# Mutating a minibinder against a DUF4168 domain-containing protein

The binder covered a mostly helical surface of a DUF4168 domain-containing protein, where leucine, alanine and methionine side chains lay among glutamines and charged residues. All structures and outcomes described here were predicted by computer, and none was tested in the laboratory.

Target sequence: MKIRTTAFAILTAGFIASPLAMAQGQPPQEQQQQQQQQPMPQQQEAPEVTDDQINAFVDAYIAVNEVREEYTERLQNADDQEHAQELQQEANDAMTSAIADAGLEIEEYQEVAMAVNADSEIREQVTEMLEERGAL

Starting binder: SEVEDKVREALEILKDGGRDNLLYAILIIAKILKRLDDEEDKDFRERIKNRFKLIFFNFVYANNGEELEEIREDMRELLERILRRVRRR

Here is the predicted structure of the unmutated complex.
Amino acid sequence: MKIRTTAFAILTAGFIASPLAMAQGQPPQEQQQQQQQQPMPQQQEAPEVTDDQINAFVDAYIAVNEVREEYTERLQNADDQEHAQELQQEANDAMTSAIADAGLEIEEYQEVAMAVNADSEIREQVTEMLEERGAL
Amino acid sequence: SEVEDKVREALEILKDGGRDNLLYAILIIAKILKRLDDEEDKDFRERIKNRFKLIFFNFVYANNGEELEEIREDMRELLERILRRVRRR
């Protein structure tokens, strides 16, 4: 039975990826698929996030979506597999930079994303902020 | 048709799940999307494009064989959906 265990809980609108390989700097580890839905402690409450982190997350999310749109279009025009590989690397770098430019470390971005998936009040707050900025 | 031919090419490539082959299949799908912009209705094009964006960016961050296998299956399902639509024409 094939189980499509996308990192769904983290991939709202299909962009929040597994923890970044660059943060580990190493060959793949099999941890991401297990971790997306595993409660470790007895609590599955939202991660602790601040209003400043939520504001920065909204900025990062918008910028990351722009990167995704740009690089999907560029991939459609790629000449060969070597060009596609360059675009993949550029997309990875651009998304990482967008998160950093918004003032978040990768881990902070992922924590807020998990909170958005886990807590309906945080999700509503983020949705309203995105709507106010015309990003929805 | 050219889209059907490209779909079949990508499906053949996906029989081997190596990372290089997945990237090559991704490139083929990106070319298919460009052709769909010219030929299909807006609703179908947007659904396929949105699914592809998810697949591509999951591929960018994939770091183990299980994730790559899930991506391979996601691409295969996307290609099958395109093939079914093109054959209805």

The 89-residue minibinder met this surface with helices 2 and 3. Each new design was made from the working design, the best so far, and compared with it. All mutations were in the binder.

## Design 1: K31->I, F56->Y, E73->N

Binder K31 hydrogen-bonded to the backbone of target Q76 and A78, F56 rested on target L75, and E73 had no steady target contact. The mutations were predicted to impair binding severely. No reliable pose emerged, but isoleucine cannot form lysine's side-chain hydrogen bonds, which may have contributed.

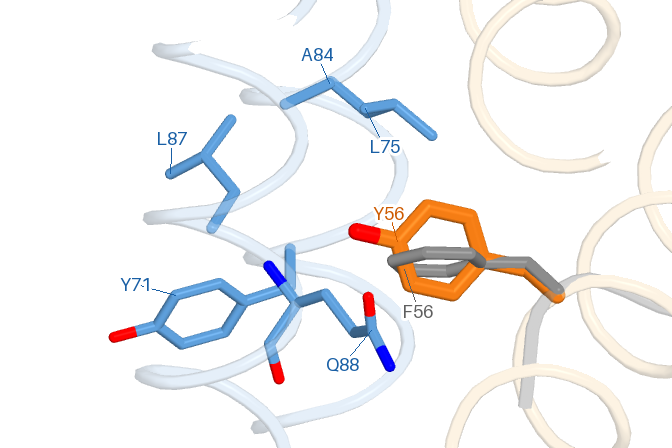
F56->Y is overlaid on the earlier pose near target Y71, L75 and Q88, with the old side chain gray, the new one orange and target residues blue. Each close-up shows one of several predicted models, with close polar atoms joined by dashes; only those that persist from model to model count as bonds in the text.

## Design 2: L23->V, F52->Y, F56->I

Binder L23 lay against target Q81, A84 and Q85. Both phenylalanines touched target L75, and F52 also met target T72. This design was a far poorer predicted binder. Its placement was uncertain, perhaps because three packing side chains changed shape at once.

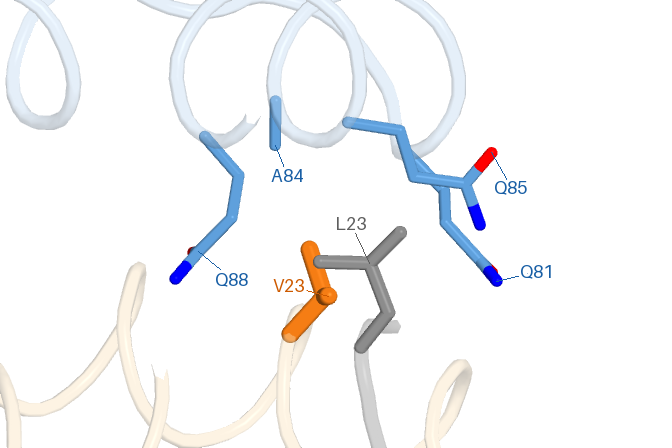
L23->V is shown with target Q81, A84, Q85 and Q88.

## Design 3: A30->W, K49->H

Binder A30 sat against target L75 and Q76, while K49 only grazed target E69. The pair ranked far lower. The complex could not be modelled confidently; tryptophan may have been too large for a space occupied by a methyl group.

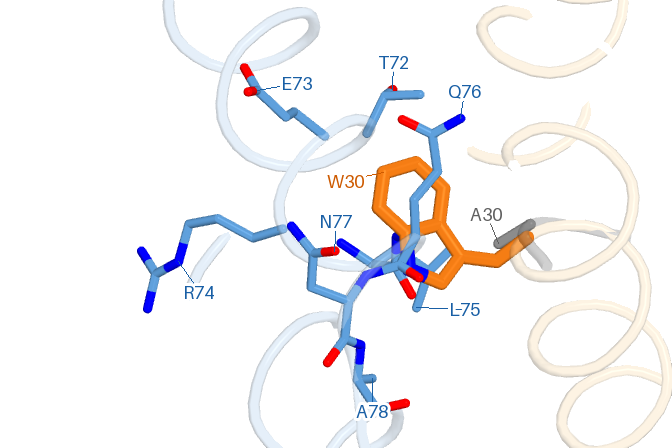
A30->W is overlaid on the earlier pose near target T72, L75 and Q76.

## Design 4: L23->A, F57->Y

Binder L23 contacted target Q81, A84 and Q85, and F57 leaned on target R68, A91 and M95. The result was a poorer predicted binder, though by less than the preceding designs. Without a dependable pose, contacts could not explain the loss.

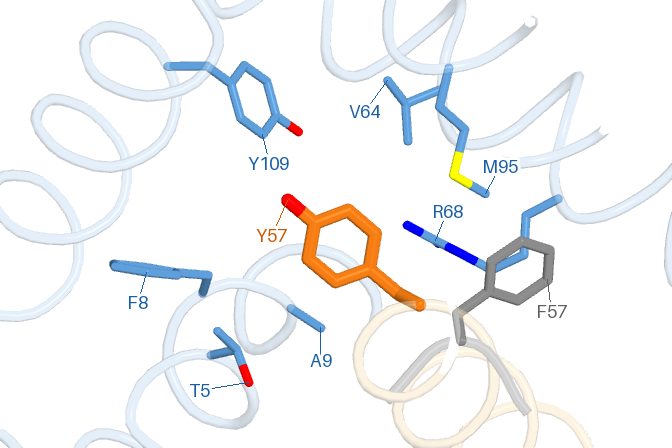
F57->Y is shown near target V64, R68 and M95.

## Design 5: A30->L, F56->K

Binder A30 and F56 both touched target L75, with A30 also meeting target Q76. Replacing them was predicted to destabilize the complex greatly. No clear pose formed. Crowding at position 30 or a charge beside the target's leucine could have been responsible.

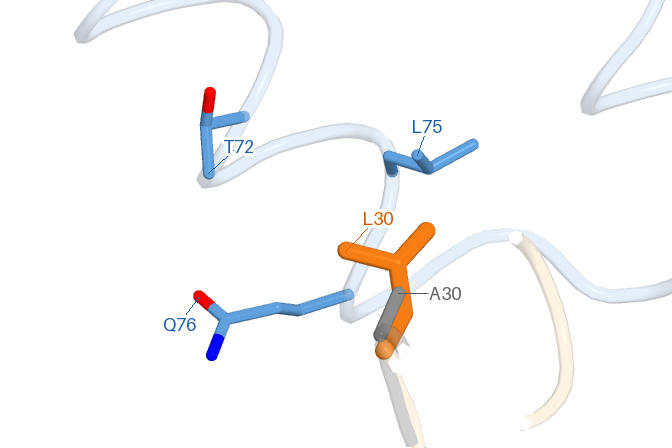
A30->L is overlaid on the earlier pose beside target T72, L75 and Q76.

## Design 6: N50->R, K53->E, F57->Q

Binder N50 had no steady target partner. K53 formed a salt bridge with target E69 and touched target T72, while F57 lay against target R68, A91 and M95. This design ranked far higher and became the working design.

The pose shifted. Binder Q57 hydrogen-bonded to target R68 and kept contact with M95, while binder E53 lay against target R68 and T72, despite the like charge of nearby E69. Binder R50 stayed unengaged, F56 gained target Y71 and A91, and V60 lost target Q88. Polar and acidic neighbours probably suited the target's arginine better than phenylalanine and lysine had, although no mutation was tested alone.

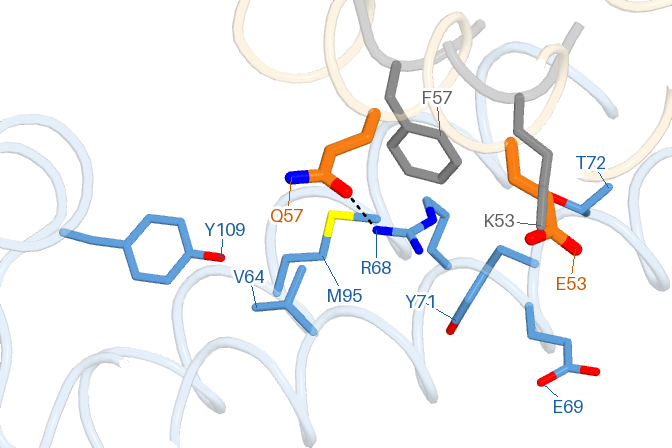
F57->Q and K53->E are shown with target R68, E69, T72 and M95.

## Design 7: E53->K, Y61->S

Binder E53 touched target R68 and T72. Y61 rested on target M95 and hydrogen-bonded to the backbone and side chain of target T96. The mutations were predicted to impair binding sharply. The pose was unresolved, but lysine may have repelled target R68, and serine was probably too short to replace tyrosine.

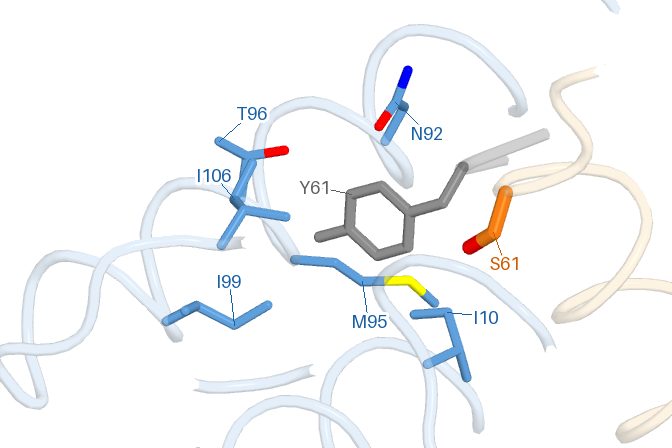
Y61->S is shown near target N92, M95 and T96.

## Design 8: I26->W, L54->Q, Y61->R

Binder I26 brushed target L75, L54 touched target R68, and Y61 engaged target M95 and T96. A much poorer predicted binder resulted, with no trustworthy pose. Added bulk at position 26 and loss of the ring at 61 were both plausible causes.

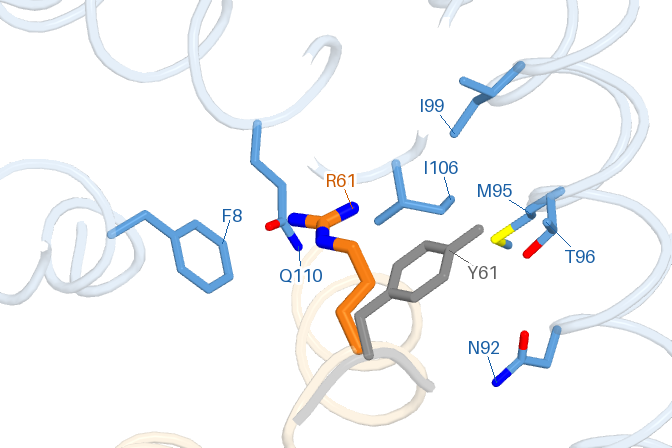
Y61->R is overlaid on the earlier pose near target N92, M95 and T96.

## Design 9: L23->Y, L54->Q

Binder L23 still lay against target Q81, A84 and Q85, and L54 against target R68. The design ranked far below the working design and could not be placed reliably. Tyrosine may have crowded its site, though L54->Q, shared with design 8, could also have been at fault.

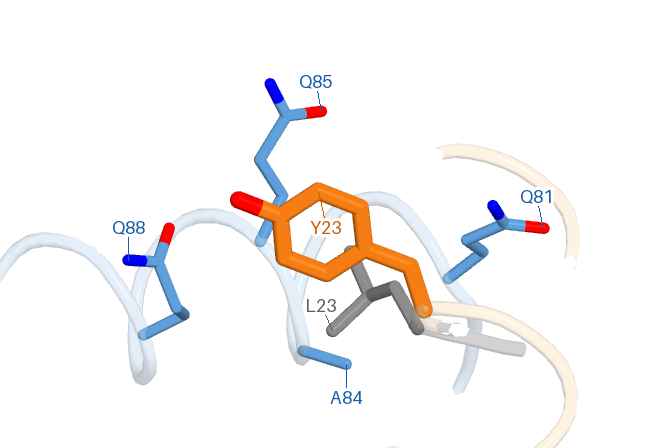
L23->Y is overlaid on the earlier pose beside target Q81, A84, Q85 and Q88.

## Design 10: L23->S, R76->I

Binder L23 had the same partners, target Q81, A84 and Q85, while R76 in helix 4 made no lasting target contact. The pair was predicted to improve binding, and both mutations were carried forward.

Binder S23 hydrogen-bonded to target Q88 through its backbone and side chain, and I76 remained unengaged. Binder K49 lost a salt bridge with target E73, and F52 lost target L75. The new hydrogen bonds probably outweighed these losses. Serine offered a short-reach hydroxyl that valine, alanine and tyrosine could not, although an indirect effect of I76 remained possible.

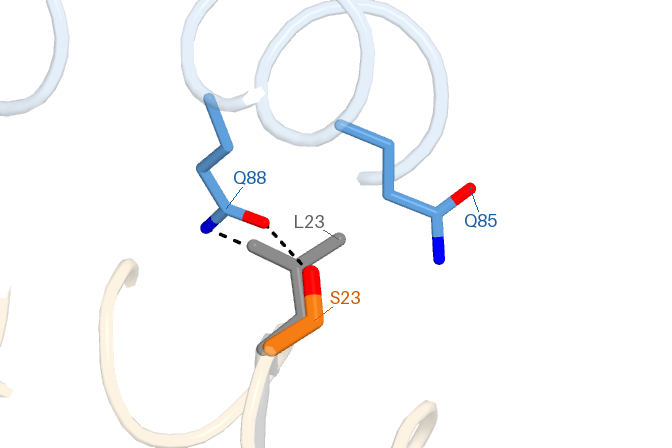
L23->S is shown beside target Q85 and Q88, with the old binder overlaid on the new pose.

## Design 11: K31->Q, F59->Y

Binder K31 hydrogen-bonded to the backbone of target Q76 and A78, and F59 skimmed target Q88. These changes were predicted to destabilize the complex strongly.

Binder Q31 held no steady contact, and Y59 remained marginal. In the shifted pose, binder L33 and R45 reached target Q76 and binder K49 regained target E73, but binder Y61 lost a hydrogen bond to target T96. As in design 1, losing the lysine's hold on the backbone was a likely cause.

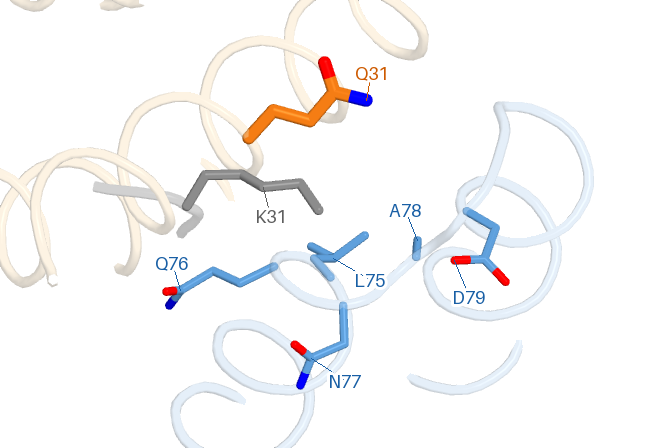
K31->Q is shown with target Q76, N77 and A78.

## Design 12: L27->E, A30->L

Binder L27 rested on target D80 and A84, and A30 on target L75 and Q76. The design ranked far lower and had no convincing pose. Glutamate may have repelled target D80, and leucine may again have overfilled position 30.

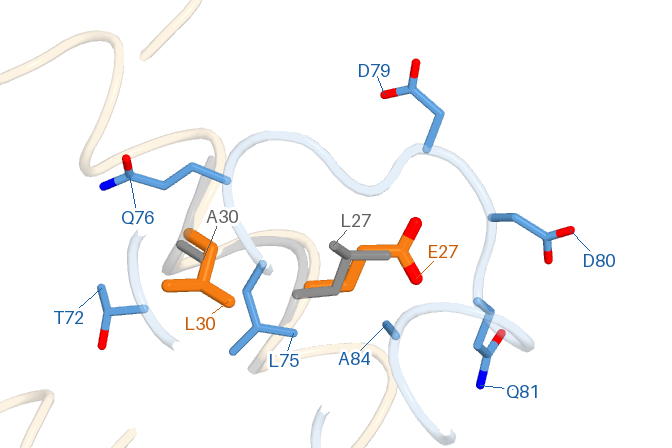
L27->E and A30->L are overlaid on the earlier pose near target L75, Q76, D80 and A84.

## Design 13: F52->S, L54->Y, Y61->S

Binder F52 touched target T72, and L54 now met target L11. Y61 contacted target N92, M95 and I106 and hydrogen-bonded to T96. This was a far poorer predicted binder.

The pose moved, with binder Y54 bonding to the backbone of target A7 and touching target I10 and R68. However, binder S52 lost contact, S61 scarcely reached target N92, and binder S23 and F56 each lost an interaction with target Q88. Removing two aromatic rings probably cost more than Y54 supplied.

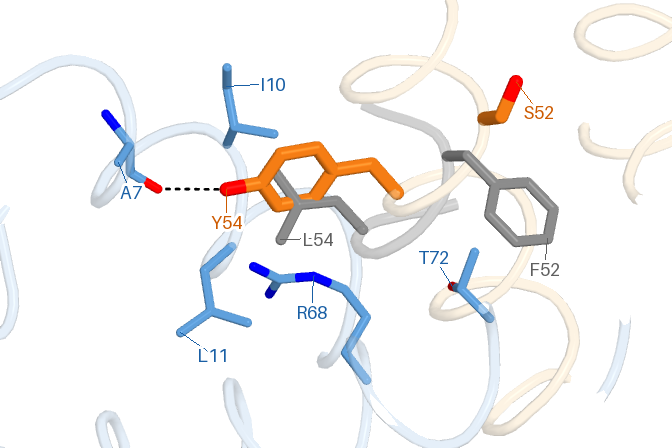
L54->Y and F52->S are shown with target A7, I10, L11, R68 and T72.

## Design 14: L54->D, E69->R

Binder L54 lay against target L11, while the binder's own E69, in helix 4, had no steady target partner. The mutations were predicted to improve binding greatly, and both entered the working design.

Binder D54 and E53 now both formed salt bridges with target R68. Binder Q57 gained target A9, and N58 bonded to the backbone of target T6. Since binder R69 made no steady contact, charge pairing around the target's arginine was the likelier explanation.

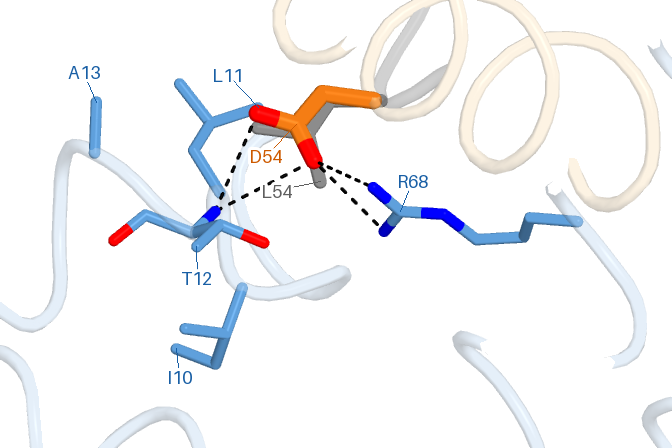
L54->D is shown near target L11 and R68.

## Design 15: E53->N, D54->E

Both binder acids had formed salt bridges with target R68. Changing them put the design far lower in the ranking.

Binder N53 still touched target R68 and hydrogen-bonded to T72, but binder E54 merely brushed target A9 and A13. Binder F56 and Q57 also lost some packing. Neither salt bridge survived, suggesting that position 53 needed its charge and that side-chain length mattered at 54.

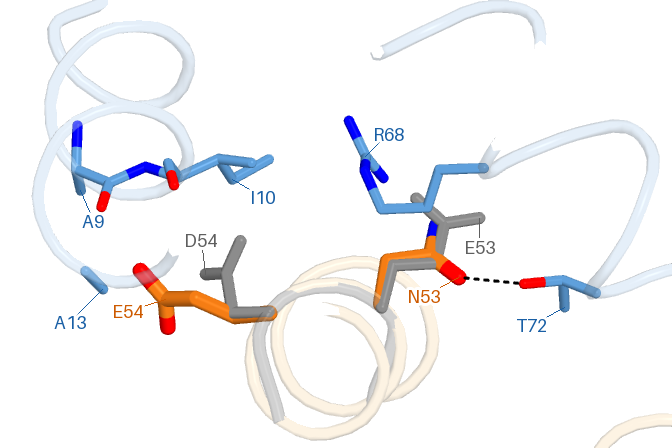
D54->E and E53->N are shown near target A9, A13, R68 and T72, with the old binder overlaid on the new pose.

## Design 16: E53->N, Q57->F

Binder E53 paired with target R68, while Q57 hydrogen-bonded to that arginine and touched target A9 and M95. The combination was predicted to impair binding heavily.

Binder F57 contacted target L11, V64, R68, M95 and Y109, and binder N53 still touched target R68. Yet both salt bridges and the hydrogen bond to that arginine disappeared. Broader hydrophobic contact apparently could not replace them.

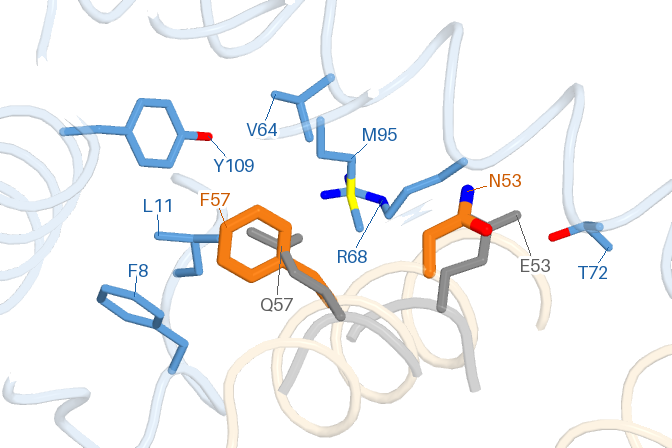
Q57->F and E53->N are shown with target L11, V64, R68, M95 and Y109.

## The final design

Design 14 was the best overall and ranked far above the start. It carried L23->S, N50->R, K53->E, L54->D, F57->Q, E69->R and R76->I.

Final sequence: SEVEDKVREALEILKDGGRDNLSYAILIIAKILKRLDDEEDKDFRERIKRRFEDIFQNFVYANNGEELREIREDMIELLERILRRVRRR

Its confidently predicted interface also included helix 4. Binder E70 hydrogen-bonded to target T5 and T6, and binder D74 formed a salt bridge with target R4.

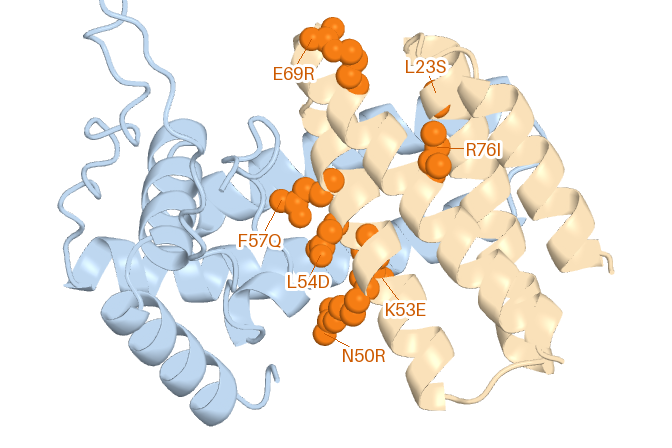
The final complex is shown with the target pale blue, the binder pale orange and side chains that differ from the start as orange spheres.

## What this target wanted from a binder

The predictions favored surrounding target R68 with acidic and polar groups: glutamate at binder position 53, aspartate at 54 and glutamine at 57. They also favored serine at 23, facing target Q88.

Elsewhere, the best predicted binders kept a small alanine at 30, leucine at 27 and a lysine at 31 that reached the target backbone. They retained binder F52 against target T72, F56 against target Y71 and L75, and Y61 against target M95 and T96.

The predictions disfavored bulk at 30, an acid at 27, replacement of K31 or those aromatic residues, and even a longer acid at 54. Because mutations always came in groups, each of these single-position preferences remained an inference.